# Minibinder variants against the GCN2 RWD domain

The target was the RWD domain of the eIF-2-alpha kinase GCN2 from Schizosaccharomyces pombe.

Target sequence: NEIEALKAIFMDDFEELKVRNAWNVTNGHVYCIHLCSRSANSKSIAKLDLCIELGRSYPYVKPVIKLQNGENVLNSQIRFLLDKLDTKAKDLLGEEMIFELASIVQDYLNDW

Starting minibinder: SSAGDRLLQAAEEIAERQGDEALSSIYRLMRRLLRYLQAGIDPGAARRRYLRLAQSYARYLREQGLHAESRRITRLREAVIRS

Structure prediction before any mutation:
Amino acid sequence: NEIEALKAIFMDDFEELKVRNAWNVTNGHVYCIHLCSRSANSKSIAKLDLCIELGRSYPYVKPVIKLQNGENVLNSQIRFLLDKLDTKAKDLLGEEMIFELASIVQDYLNDW
Amino acid sequence: SSAGDRLLQAAEEIAERQGDEALSSIYRLMRRLLRYLQAGIDPGAARRRYLRLAQSYARYLREQGLHAESRRITRLREAVIRS
Repeated sequence: NEIEALKAIFMDDFEELKVRNAWNVTNGHVYCIHLCSRSANSKSIAKLDLCIELGRSYPYVKPVIKLQNGENVLNSQIRFLLDKLDTKAKDLLGEEMIFELASIVQDYLNDW
Repeated sequence: SSAGDRLLQAAEEIAERQGDEALSSIYRLMRRLLRYLQAGIDPGAARRRYLRLAQSYARYLREQGLHAESRRITRLREAVIRS
């Protein structure tokens, strides 16, 4: 199970979020991965949460992807990264994709 | 090499037969990253992601006391380092 694998990889940085929609009409699950820069060159730690909503048809339908709770990141960087993630998710339809999406975010945080 | 992919395929099949769905997912992902690396599709990123993934899950397996499984993943990781 991809989710169990992600829990093992990310440990305390992997979180399942409770659905808070008053309508509560989705059967999907929302997961958050807390990511931060790991570069020795960074003078301040950049942080960003990758939030993924999975529906019944995942991975054959693109998940809802959000980037939230940024620290030391610019809004323009977030917009650029969301575009990269959406493009990659479309390329990976049919495949378990969350680790690669998280890896993309991690790479950009390390280089910013 | 094709030998690395066959070893990963065998490991994935064993994990599936044992009903270990998380480990199966890990091997499936390692196989995909290895294929990117061998095909030259963003090979720097593929290599980094493969090595990190293997390292992270081998650590998890050690923490769970699953030392034989951890060593197997570590050997697969080392094979890529040497190549």

All structures and binding effects here were computed rather than measured, and they may be mistaken.

## Helices 2 and 3 at the interface

The first candidate was p.Arg52Asn, and predicted binding was essentially unaffected. Binder Arg52, on helix 3, lay near the like charge of target Arg38, which asparagine only grazed. Binder Tyr36 gained a hydrogen bond to target Glu100, while binder Glu21 lost its backbone bond to target Asn1. Removing the apparent repulsion brought no net benefit, so the starting design remained the parent.

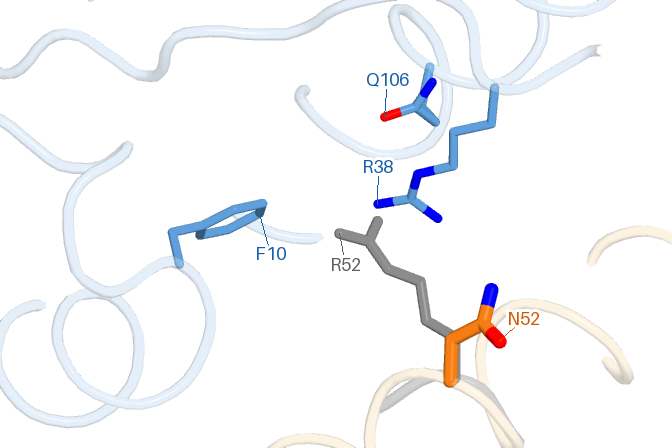
The p.Arg52Asn site, with the old side chain gray, the new one orange, and target Phe10, Arg38 and Gln106 blue. Throughout, dashed lines are the polar contacts of just the one model drawn; only those that persist from model to model count as bonds in the text.

The p.Glu21Pro/p.Arg49Tyr variant fell far short of the parent in modelled binding. Binder Arg49, on helix 3, had rested against target Ser103 and paired with Asp107, a salt bridge tyrosine cannot make. That loss may have mattered, but no reliable complex emerged, and the helix 2 proline was not tested separately.

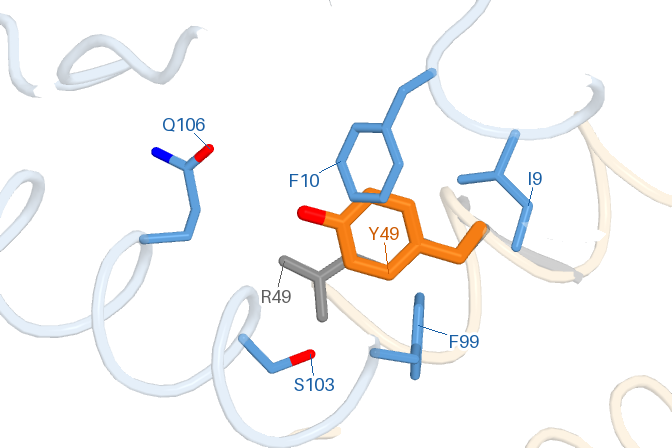
The p.Arg49Tyr site near target Phe99, Ser103 and Gln106, with the old binder laid onto the new pose.

Next came p.Tyr36Arg/p.Leu53Trp, which badly hurt predicted binding. Binder Tyr36 had only skimmed target Leu92 and Glu100, whereas binder Leu53 had nestled against target Ile9 and Phe99. Tryptophan might have been too bulky for that hydrophobic patch, but the binder could not be placed with confidence, and neither mutation could be singled out.

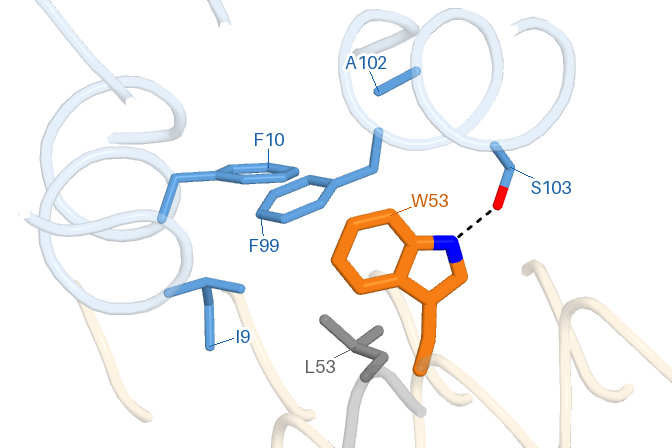
The p.Leu53Trp site among target Ile9, Phe10, Phe99, Ala102 and Ser103.

## The start of helix 2

For modelled binding, p.Glu21Pro/p.Ser25Gly was strongly detrimental. In the parent, binder Glu21 had bonded backbone to backbone with target Asn1, and the hydroxyl of binder Ser25 had reached target Glu96. The variant gave no trustworthy arrangement from which to read new contacts.

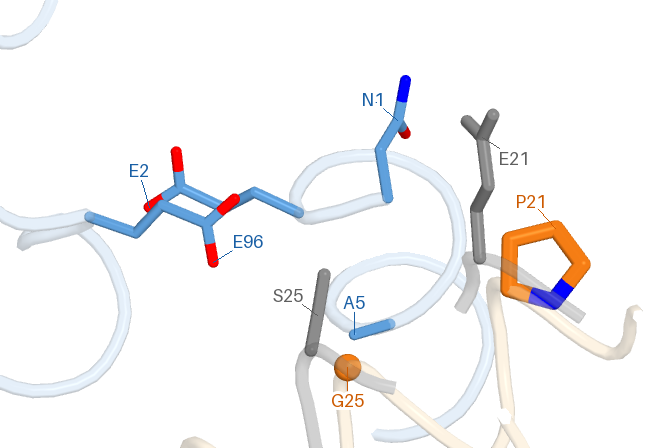
The p.Glu21Pro/p.Ser25Gly sites with target Asn1, Glu2, Ala5 and Glu96.

When p.Ser25Gly was examined alone, predicted binding was greatly diminished. The hydrogen bond to target Glu96 gave way to one from the glycine backbone to target Asn1. Binder Ser24 also bonded to that asparagine, while binder Glu21 lost its bond there and settled against target Glu4. Bringing two carboxylates together plausibly contributed to the penalty in this background.

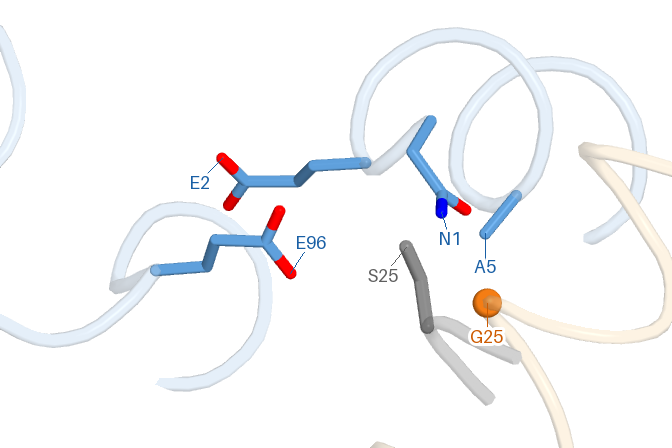
The p.Ser25Gly site with target Asn1, Glu2, Ala5 and Glu96.

The p.Glu21Pro/p.Ser56Ala variant outperformed the parent in computed binding and took its place. Binder Pro21 kept the backbone bond to target Asn1 and added packing against it. On helix 3, Ala56 sat against target Ile9, which serine had hardly reached. Binder Tyr36 also bonded to target Glu100, and binder Arg59 to the backbone of target Ala8. Proline often suits a helix's first turn, and alanine a hydrophobic neighbour, so either could have helped.

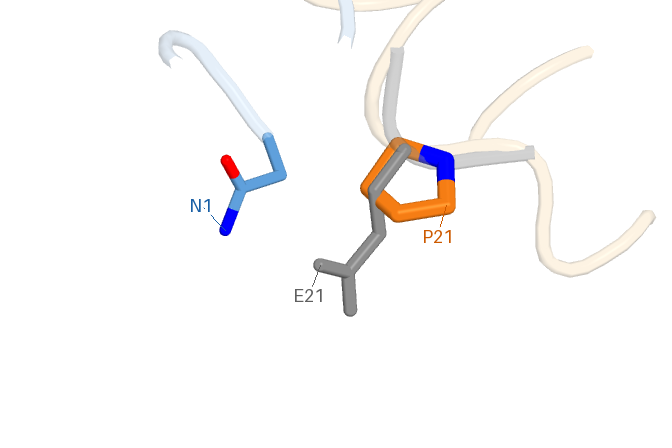
The p.Glu21Pro site beside target Asn1.

## Helix 2 and the acidic patch

Then came p.Leu33Tyr, which made little difference to predicted binding. Binder Leu33 had only brushed target Phe99 and Glu100; tyrosine lay against both and hydrogen-bonded to the glutamate. Binder Arg49 also engaged both, but binder Pro21 and Ser25 lost their hydrogen bonds to the target. The gains and losses may have cancelled, and the parent was kept.

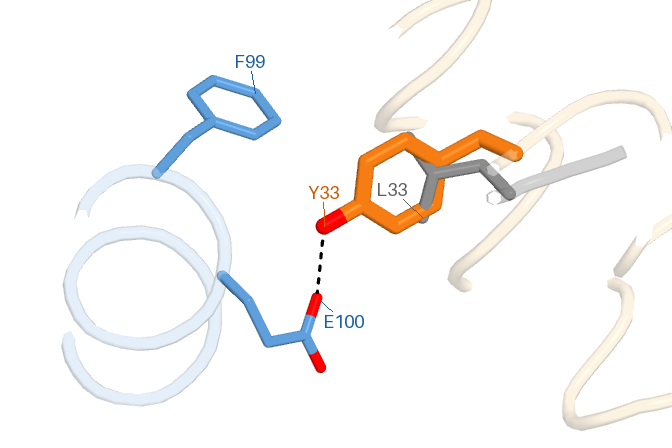
The p.Leu33Tyr site with target Phe99 and Glu100.

As far as expected binding went, p.Arg32Lys/p.Arg52Asp was highly detrimental. Binder Lys32 preserved arginine's salt bridges to target Glu95 and Glu100 and its bond to the Glu96 backbone. Binder Asp52 even turned the like-charge encounter with target Arg38 into a salt bridge. Hydrogen bonds from binder Ser25 and Arg59 disappeared, but contacts at the mutated sites did not explain the drop.

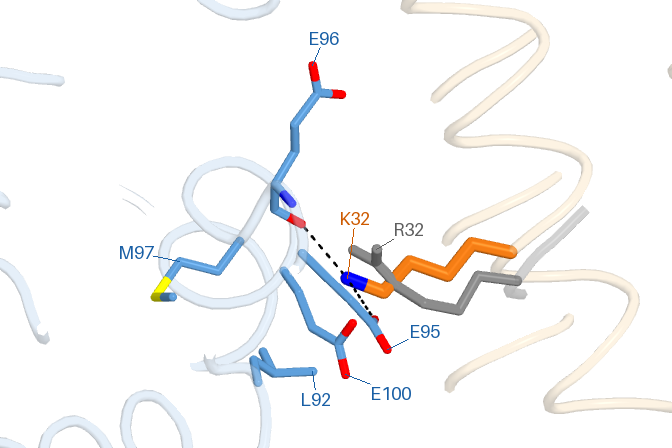
The p.Arg32Lys site with target Leu92, Glu95, Glu96, Met97 and Glu100.

## Around target Ala8 and Ile9

The next mutation examined was p.Tyr60Phe, and modelled binding was sharply reduced. Either ring at this helix 3 position lay against target Ala8. Elsewhere, binder Ala22 left target Ala5, binder Ser25 lost its bond to target Glu96, and binder Tyr36 switched from target Glu100 to Glu95. The hydroxyl appeared to matter, although no direct contact showed why.

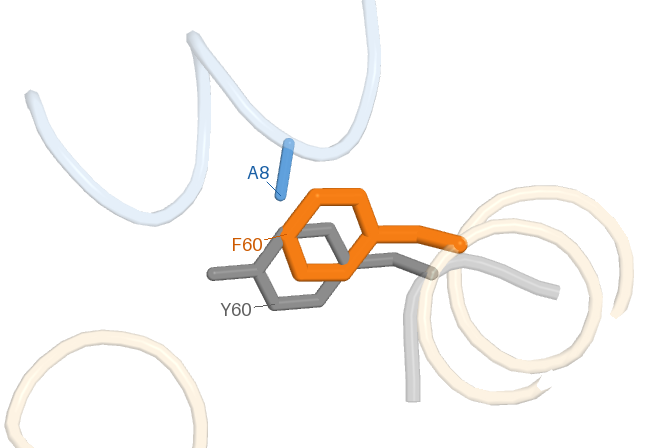
The p.Tyr60Phe site beside target Ala8.

The p.Ala56Ser/p.Arg77Leu variant underperformed the parent in predicted binding. Binder Ser56 still met target Ile9, and position 77, on helix 4, had no consistent target contact before or after. Binder Pro21 lost its backbone bond, and binder Ala22 its packing against target Glu4 and Ala5. This fitted a preference for alanine beside the hydrophobic isoleucine, though an indirect effect of binder Leu77 remained possible.

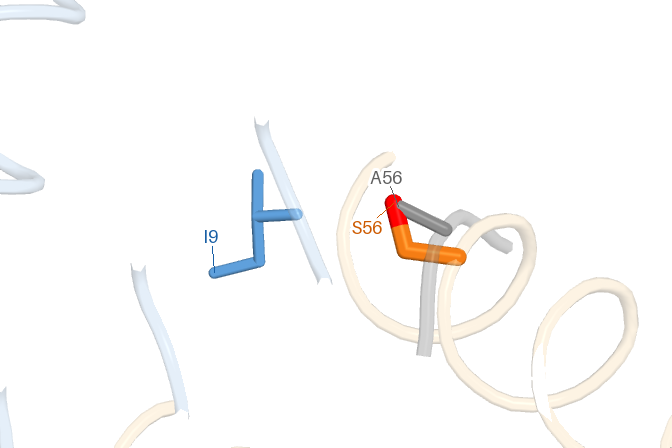
The p.Ala56Ser site beside target Ile9.

## Along the target's N-terminal segment

Turning to p.Ala22Tyr/p.Ser25Thr, this helix 2 pair severely hurt computed binding. Binder Tyr22 extended alanine's contacts with target Glu4 and Ala5 to Ala8, while binder Thr25 lay against target Asn1 and Ala5 instead of bonding to Glu96. Binder Leu29 came off target Phe99, and binder Tyr36 off target Glu100, suggesting that added bulk had shifted the helix.

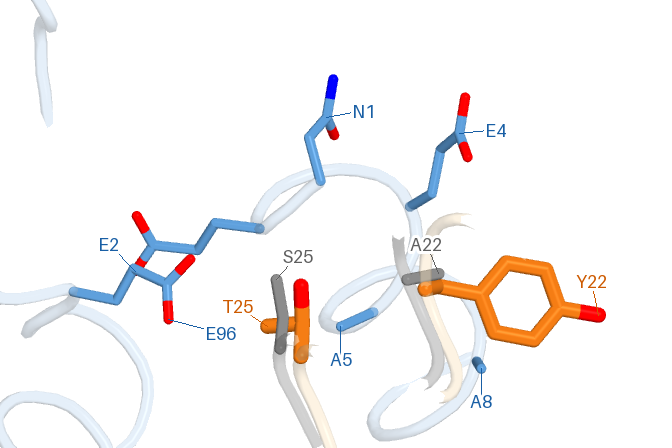
The p.Ala22Tyr/p.Ser25Thr sites with target Asn1, Glu4, Ala5, Ala8 and Glu96.

On the parent carrying Pro21 and Ala56, p.Ser25Gly was beneficial for predicted binding and was carried forward. Glycine gave up the bond to target Glu96 and only grazed Asn1 and Ala5. Binder Pro21 now met target Glu4, binder Arg49 reached target Phe99, and binder Arg59 bonded to the target Ile9 backbone, although binder Ala22 and Tyr57 lost some packing.

The same mutation had earlier brought binder Glu21 against target Glu4. A reasonable inference was that glycine allowed a close approach, which paid off once position 21 carried no negative charge.

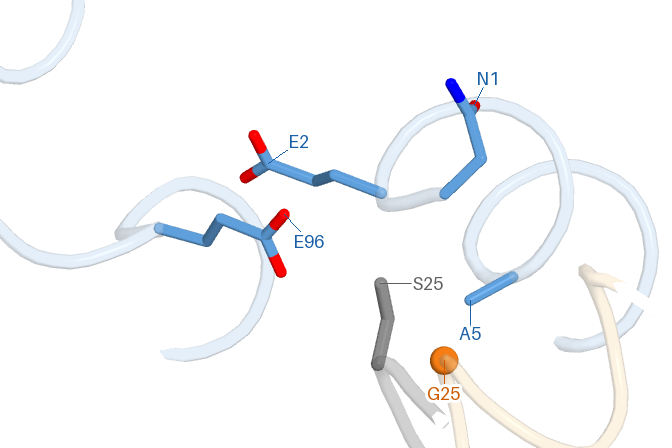
The p.Ser25Gly site amid target Asn1, Glu2, Ala5 and Glu96.

With p.Pro21Arg/p.Arg59Val, expected binding was greatly diminished. Binder Pro21 had contacted target Asn1 and Glu4, while binder Arg59 had lain against target Met11 and bonded to the backbones of Ala8 and Ile9. Valine's short, nonpolar side chain cannot make those bonds, but without a dependable model of the complex, the cost could not be assigned to either mutation.

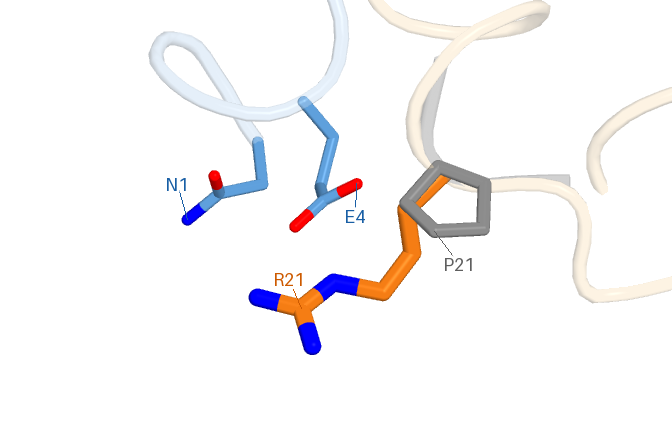
The p.Pro21Arg site with target Asn1 and Glu4.

## Around target Phe99

The p.Leu33Tyr/p.Arg52Thr variant slightly outperformed the parent in modelled binding, and both mutations were kept. Binder Tyr33 lay against target Phe99, which leucine had scarcely reached, and hydrogen-bonded to Glu100. Binder Thr52 removed the positive charge near target Arg38 and lightly touched Phe99. Target Glu100 gained a salt bridge with binder Arg49 but lost its links to binder Arg32 and Tyr36, and binder Pro21 lost its backbone bond. These trades may explain why the gain was small.

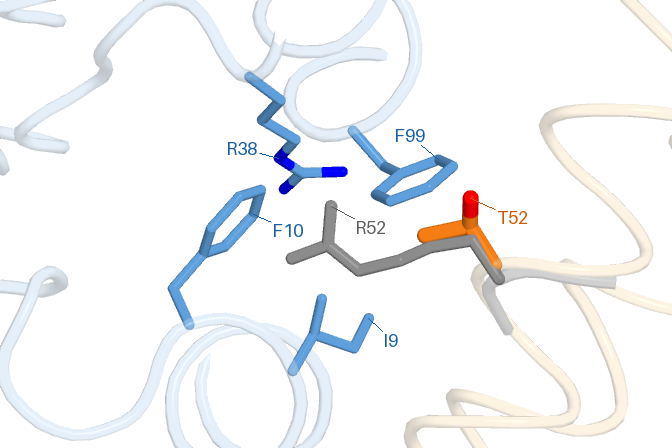
The p.Arg52Thr site with target Ile9, Phe10, Arg38 and Phe99.

## The whole interface

The best design of the series was p.Glu21Pro/p.Ser25Gly/p.Leu33Tyr/p.Arg52Thr/p.Ser56Ala. Its predicted binding was far better than the starting design's, and its interface was modelled with confidence.

Final sequence: SSAGDRLLQAAEEIAERQGDPALSGIYRLMRRYLRYLQAGIDPGAARRRYLTLAQAYARYLREQGLHAESRRITRLREAVIRS

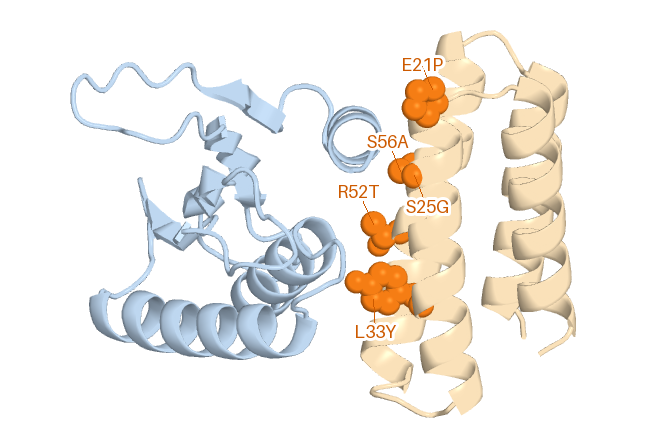
The final complex, with the target pale blue, the binder pale orange, and side chains that differ from the start as orange spheres.

The predictions favored a hydrophobic centre, with binder Ile26, Leu29, Leu53 and Ala56 covering target Ala5, Ile9 and Phe99. Around it, binder Arg28, Arg32, Arg48 and Arg49 paired with target Glu95, Glu96, Glu100 and Asp107. Binder Arg59 supplied a long hydrogen-bond donor for the target backbone, and neighbouring position 60 strongly preferred tyrosine to phenylalanine.

At the start of helix 2, the favored combination was compact and uncharged: Pro21, Ala22 and Gly25, with glycine helping only in the background containing Pro21 and Ala56. Binder Tyr33 together with a neutral Thr52 added a little.

The predictions argued against Gly25 while the binder retained Glu21. Less certainly, since the mutations came in pairs, they also disfavored extra bulk at binder positions 22, 25 and 53, aspartate at 52, and replacing Arg32, Arg49 or Arg59. An added hydrogen bond or salt bridge was not in itself a reliable sign of better predicted binding.